Designing a minibinder against a HicB-like antitoxin

This site posed a problem of mixed chemistry. It set greasy helical side chains among acidic ones, next to strands that offered polar groups and an arginine. A binder had to cover the nonpolar surface while finding partners for the charges and hydrogen-bonding groups around it. The target was a HicB-like antitoxin domain-containing protein from Jonquetella, and the binder was an 89-residue helical miniprotein.

Target sequence: MIYLFTATFTKNDVSGYNARVPDLPGCITTGKDLSDAIDQMKDAMALWLVTAEDEGLEIPTPTPQSLLHCTPDTICSVLKADTVLYRSQTDTRATRKNVSLPL

Starting binder: GKSKREKRKIFILLSIDWRKAVKKLLKETKDPEEREKIEESAERLEEFFYKNPDNPGEAIKVFPKINPNNPEFNKIVKEFFKSIIEALQ

The predicted pose of the binder on its target:
């Protein structure tokens, strides 16, 4: 499925960024710079959503970015996750199931 | 050992359970001031954990300063951090 959630990115005390998706409990990561933090959060968000799908857990309704408390020190951006695409890129068992070779 | 992805998945499941337990306690707490204190303490703990993702035990050191003195909340917090430390060490 396709999901859209707002992620927040805050510069940490070292030189990188802390990132989270406020609507998704435990959807947190870090990156050494903003580009890395965005890449890490895309992966973390996809993993969160795949985990919830697999466990039959409720997936929260996204809070509109206008309702989130985004301070001047925080970058807020909508990210997209595609759980079908994520599974196809990471699930080697699904690949093996689709290939039945006689040996 | 557990892979980075496996540790993240465990943390996701524990975090979902944590929010469910806090929401249930808030529904069962009739005093508006006590609900607000519990909610504020939960938000502060999540904020500290968010800021210290590589050191989950550091968040528990702040808990005595923002604890609302609620026995059921204290149990939820203790169980959450115990599970995190055991699963992610």
């Amino acid at each position: 499925m396709i999901y859209l959630f707002t992620a927040t990115f805050t510069k940490n005390d070292v030189s990188g960024y802390n990132a989270r998706v406020p609507d998704l409990p435990g959807c947190i990561t870090t990156g050494k710079d903003l580009s890395d933090a965005i890449d890490q959060m895309k992966d973390a968000m996809a993993l969160w959503l795949v985990t919830a799908e697999d466990e039959g857990l409720e997936i929260p309704t996204p809070t509109p970015q206008s309702l989130l408390h985004c301070t001047p020190d925080t970058i807020c951006s909508v990210l997209k996750a595609d759980t079908v695409l994520y599974r196809s890129q990471t699930d080697t068992r699904a690949t093996r199931k689709n290939v039945s070779l006689p040996l | 050992g557990k892979s980075k992805r496996e540790k993240r998945k465990i943390f996701i499941l524990l975090s979902i359970d944590w929010r469910k337990a806090v929401k249930k306690l808030l529904k069962e707490t009739k005093d508006p001031e006590e609900r607000e204190k519990i909610e504020e303490s939960a938000e502060r703990l999540e904020e500290f954990f968010y800021k210290n993702p590589d050191n989950p035990g550091e968040a528990i050191k702040v808990f005595p300063k923002i604890n609302p003195n609620n026995p059921e909340f204290n149990k939820i917090v203790k169980e959450f951090f115990k599970s995190i430390i055991e699963a992610l060490q």

All structures and outcomes were computed rather than measured, with each effect inferred by comparing predicted interfaces. Each candidate was judged against the parent sequence, meaning the best design up to that point.

At the start, the binder's first helix laid R5, I12, L13 and I16 across the target's L47, W48 and T51, while its R8 formed a salt bridge with target D43. From the same helix, F11 rested on target G26 and I28, and S15 and R19 on target P25. On the second helix, binder E47 paired with target R20, and Y50 lay over target N18, A19 and R20, hydrogen bonding to the N18 backbone. In the following loop, binder P53 met target I28 and T30.

The first candidate, R8Y, F11Y and L13A, underperformed badly in silico. The binder adopted a different pose, in which Y8 lay against target L47, L101 and P102, Y11 hydrogen bonded to the backbone of target G26, and A13 touched target L57 instead of T51. Tyrosine could not replace the charge pairing with target D43, which may have helped hold the original placement.

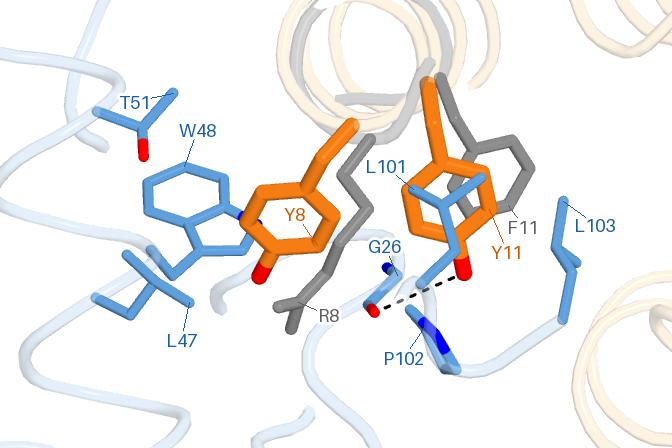
R8Y and F11Y near target G26, L47, L101 and P102, with the old binder laid onto the new pose, old side chains in gray, new ones in orange and target residues in blue. Here and below, any dashes link polar atoms that lie close in one sampled model; some don't hold up in repeat predictions, and the text doesn't count them.

R5A, I12V and K51G were predicted to diminish binding sharply. No reliable pose emerged. The swaps trimmed the binder's contacts with target L47 and W48 and put a flexible glycine into the second helix, so lost packing and a weakened helix were both plausible causes.

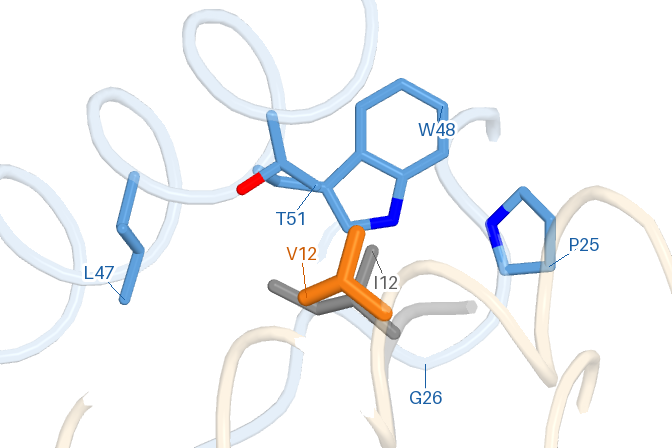
I12V with target L47, W48 and T51.

With K9L, I16M and R19V, the candidate performed about as well as the parent sequence in silico. Binder K9 had only grazed target L47 and T51, whereas leucine settled against T51, A94 and V99. Methionine reached beyond target W48 to T51, A52 and L57. Valine stayed on target P25 but gave up arginine's hydrogen bond to the P22 backbone. Broader nonpolar contact brought no net gain, and the swaps were not kept.

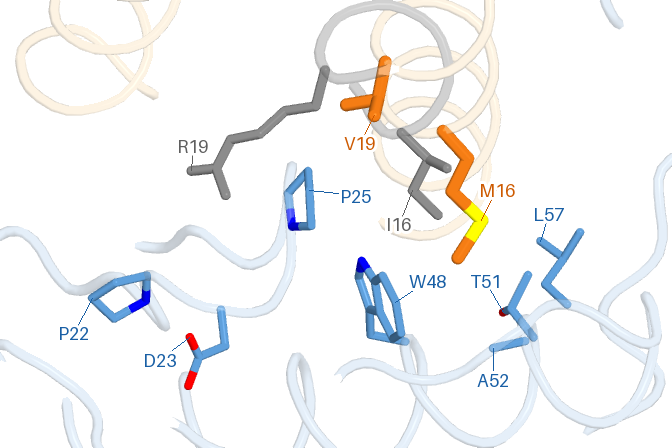
I16M and R19V with target P22, P25, W48 and L57.

The combination F11L, K20R and F49L underperformed in silico. Leucine at binder position 11 scarcely reached target I28 and left G26 uncovered, while the other swapped positions remained marginal. Binder E47 also lost its salt bridge to target R20. A broad ring probably suited the surface over a glycine better than leucine did.

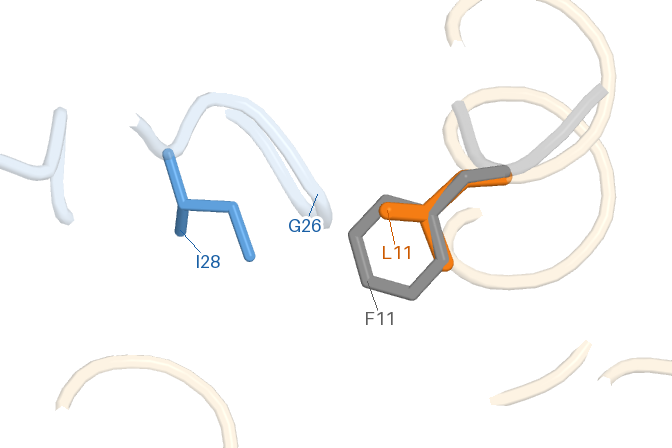
F11L with target G26 and I28.

Predicted binding fell with K20R, K51I and P53F. None of the new side chains held a steady contact, although the proline had rested on target I28 and T30. Binder Y50 moved from target N18 and A19 to T29, suggesting that the compact, rigid proline had helped seat this end of the binder.

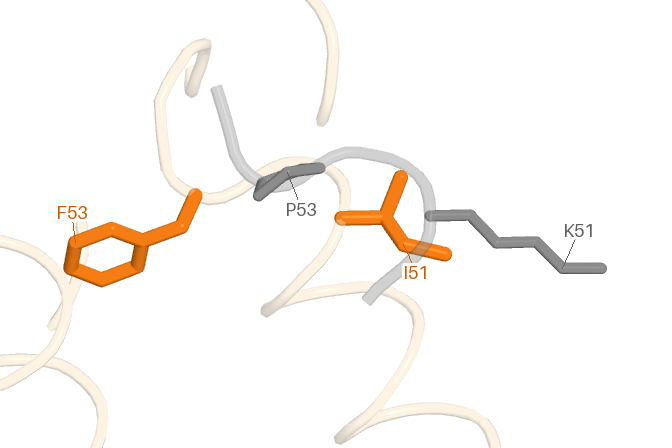
P53F and K51I, with the old binder laid onto the new pose and no target residue near enough to draw.

R5F, K9A and I12V underperformed by a wide margin in silico. The binder could not be placed with confidence. I12V had now appeared twice with this result, hinting that isoleucine's extra carbon mattered against target L47 and W48, but binder R5 had been replaced both times too.

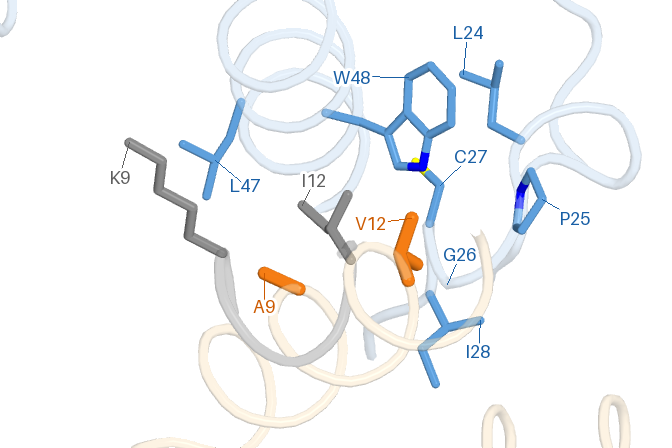
I12V and K9A, laid onto the earlier design's pose, near target L47 and W48.

A steep drop in binding was predicted for R5P, F11Y and Y50A. Again there was no dependable pose. Proline tends to disrupt a helix, and alanine removed the ring that had covered target N18 to R20, so the added hydroxyl at binder position 11 could not be judged separately.

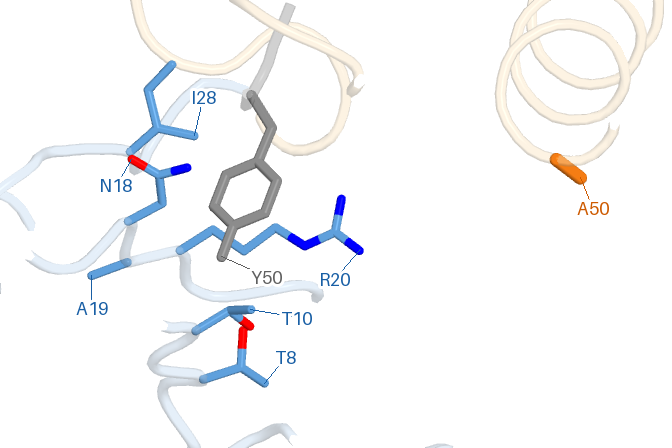
Y50A, laid onto the earlier design's pose, near target N18, A19 and R20.

The candidate bearing R5L, I16L and R19L greatly underperformed in silico. Its leucines still lay on the same target residues: L5 on L47, L16 on W48 and now P25, and L19 on P25. The hydrogen bond to the target P22 backbone was gone, but R19V had shed it without a net penalty. The contacts did not explain so large a loss.

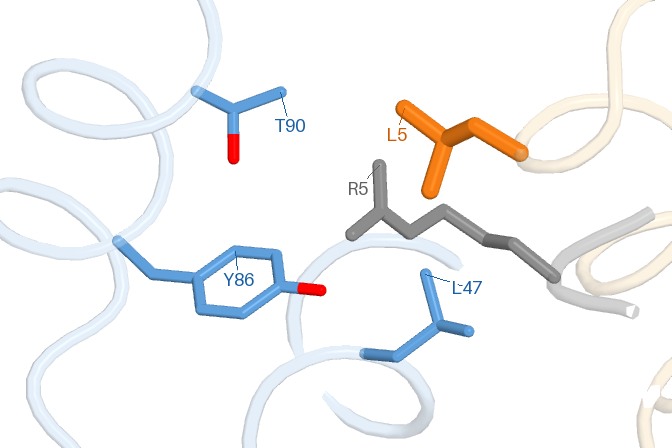
R5L with target L47, Y86 and T90.

I16L, K20M and Y50Q were predicted to diminish binding severely. L16 again touched target P25 and W48, and M20 found no steady partner. Glutamine retained only target R20 from the tyrosine's footprint, losing the N18 backbone hydrogen bond. Binder E43 and E46 took over from E47 in pairing with target R20, but evidently could not make up for the swaps.

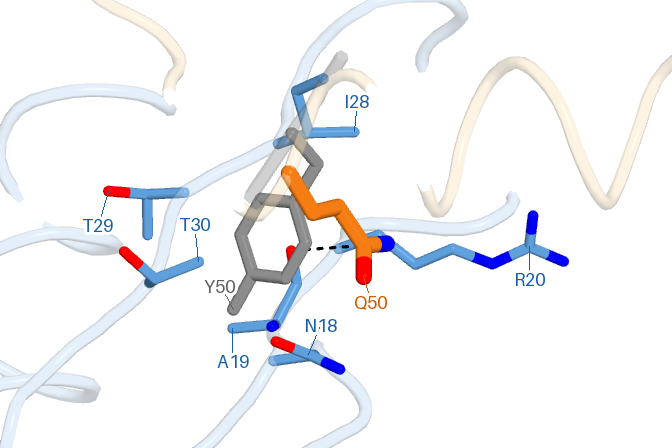
Y50Q near target N18, A19 and R20, with the old binder laid onto the new pose.

Swapping in R5K, R19Y and Y50H gave a candidate that underperformed in silico. Lysine stayed on target L47 and tyrosine on target P25. Histidine hydrogen bonded to target R20 but left N18 and A19, and binder E47 lost its salt bridge. The smaller ring seemed unable to span the strand as tyrosine had.

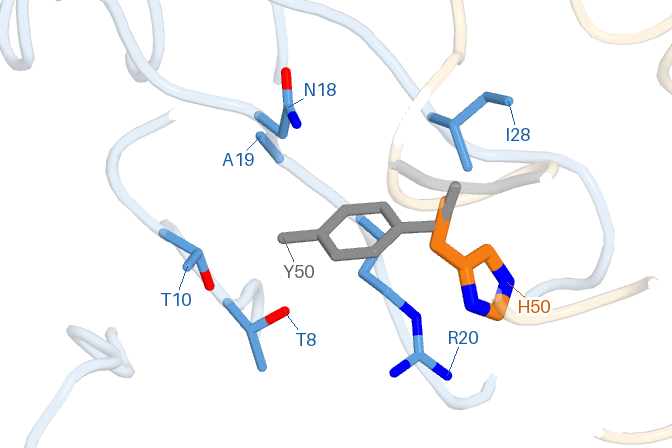
Y50H with target N18, A19 and R20.

K9R, I10L and I84L together outperformed the parent sequence in silico. Where lysine had merely brushed the target helix, arginine lay against T51 and formed a salt bridge with D54. Its longer reach and broad charged tip offered a likely explanation, though the two leucines, which made no steady target contact, could have acted through the fold. All three swaps entered the parent sequence, in which binder Y50 also hydrogen bonded to target T10.

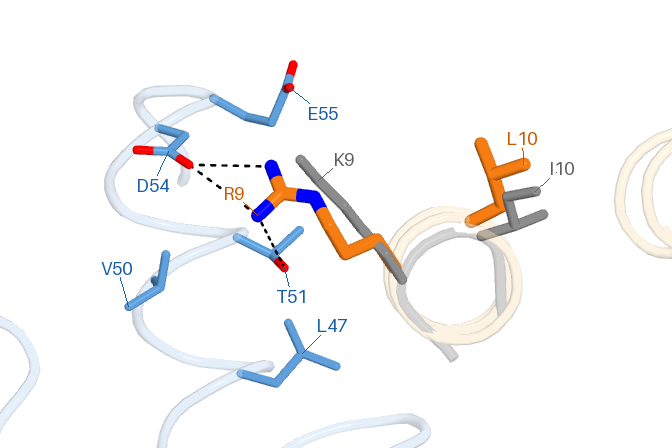
K9R and I10L with target T51 and D54.

D17S, E47D and F80K were predicted to diminish binding heavily. The shorter aspartate still paired with target R20, but binder Y50 lost its bond to target T10, and P53 left target I28 and T29. Binder positions 17 and 80 had no steady target contact. Replacing phenylalanine with a charge in the fourth helix may have unsettled the binder's core.

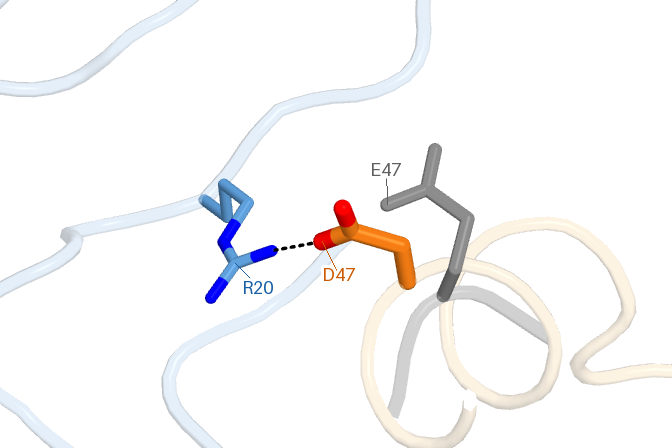
E47D with target R20.

The set S15M, E47D and P53I underperformed in silico. Methionine extended from target P25 to G26, aspartate kept the salt bridge, and isoleucine covered target I28 to T30 as proline had. Binder R19 now bonded to the target P22 backbone but came close to target R20. That repulsion, or the loss of proline's rigidity, might have accounted for the decline.

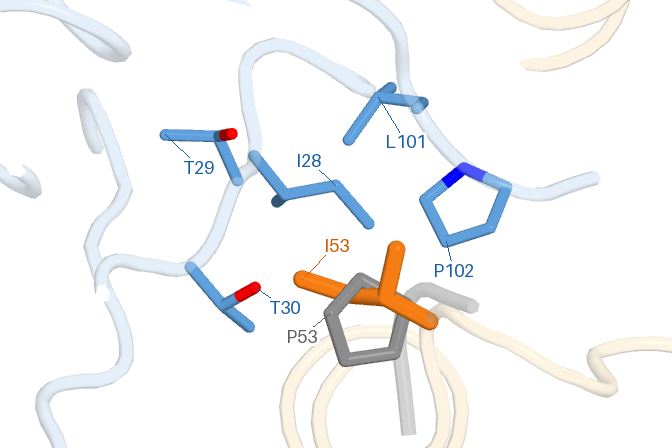
P53I with target I28, T29 and T30.

For R9M, L13R and Y50L, the prediction was greatly diminished binding. Methionine moved to target L47 and could not pair with D54, while R13 traded packing on target T51 for a salt bridge with E55. Leucine still touched target N18 and R20 but lacked tyrosine's hydrogen bonds, and binder E47 lost its partner. The new charge pair apparently did not repay these losses.

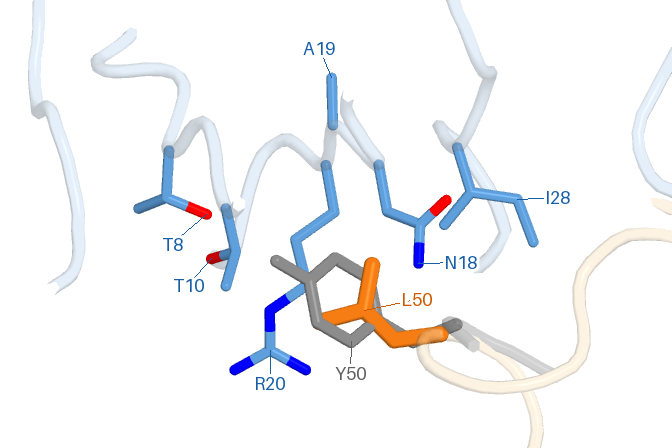
Y50L with target T10, N18 and R20.

R8M, R9T and Y50N fell far short of the parent sequence in silico. No credible pose remained. The swaps removed the charges facing target D43 and D54 along with the ring on the strands, probably loosening both helices at once.

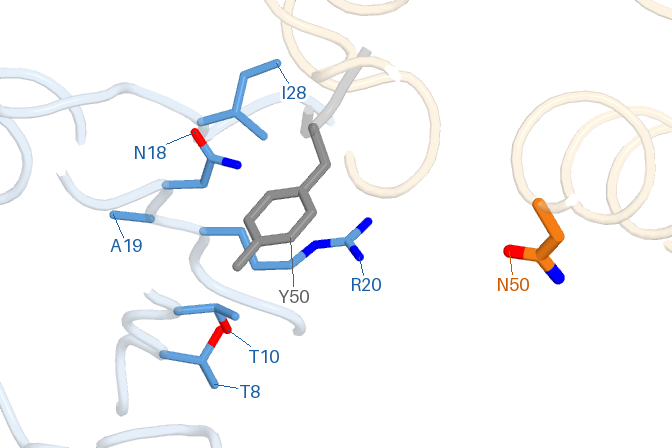
Y50N, laid onto the earlier design's pose, near target T10, N18 and R20.

The swaps R9N, R19K and E46Q were predicted to diminish binding by a large amount. Asparagine, short and neutral, touched target L47 instead of T51 and D54. K19 reached target W48 as well as P25, and Q46 bonded to the target G26 backbone. The pose shifted, and binder Y50 lost its hydrogen bond to target N18, consistent with R9 having helped fix the binder's position.

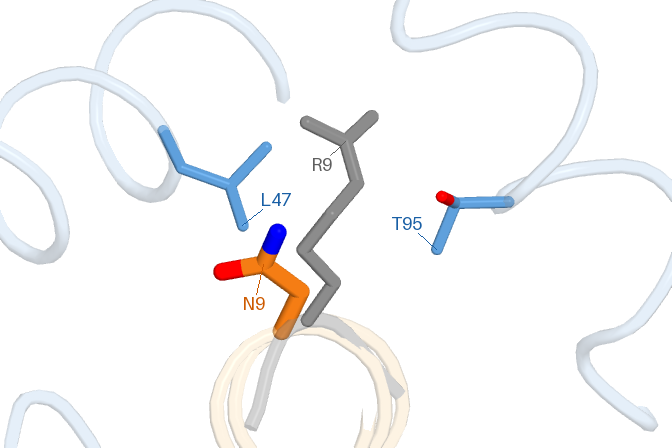
R9N near target L47 and T95, with the old binder laid onto the new pose.

R19S, E43D and S83K were predicted to boost binding. Serine kept the contact with target P25, and neither binder D43 nor K83 touched the target steadily. Removing a positive charge near target R20 may have helped, but other neutral residues at position 19 had brought no gain in their own combinations, so the cause remained uncertain. All three swaps were kept.

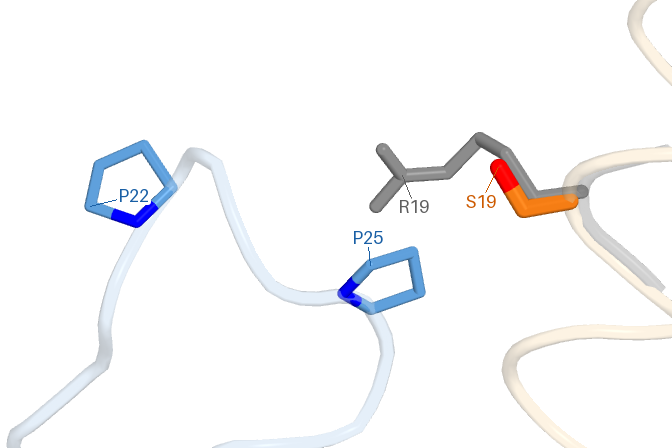
R19S with target P22 and P25.

That candidate was the best overall. It carried K9R, I10L, R19S, E43D, S83K and I84L, and outperformed the starting binder in silico with a confidently predicted interface.

Final binder: GKSKREKRRLFILLSIDWSKAVKKLLKETKDPEEREKIEESADRLEEFFYKNPDNPGEAIKVFPKINPNNPEFNKIVKEFFKKLIEALQ

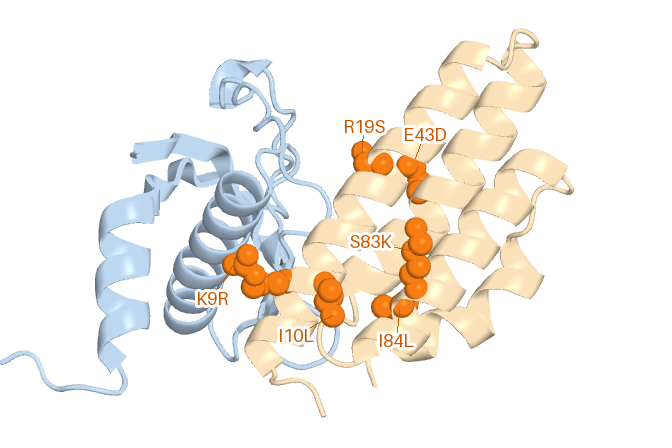
The final complex, with the target in pale blue, the binder in pale orange and side chains that differ from the start as orange spheres.

The predictions favored a first helix with arginines at binder positions 8 and 9 to meet target D43 and D54, and with R5, I12, L13 and I16 covering the target's L47, W48 and T51. They favored phenylalanine at position 11 over target G26 and I28, while small serines at 15 and 19 sufficed beside target P25. Against the target's strands, they favored a glutamate at binder position 47 for R20, a tyrosine at 50 to supply both a broad ring and hydrogen bonds, and a proline at 53 on I28 to T30.

Because swaps always came in groups, these preferences were inferences. The patterns to avoid were replacing binder Y50, P53 or R5, shortening I12, putting leucine at 16, and stripping the charge from R8 or R9. Extra nonpolar contact alone did not improve predicted binding.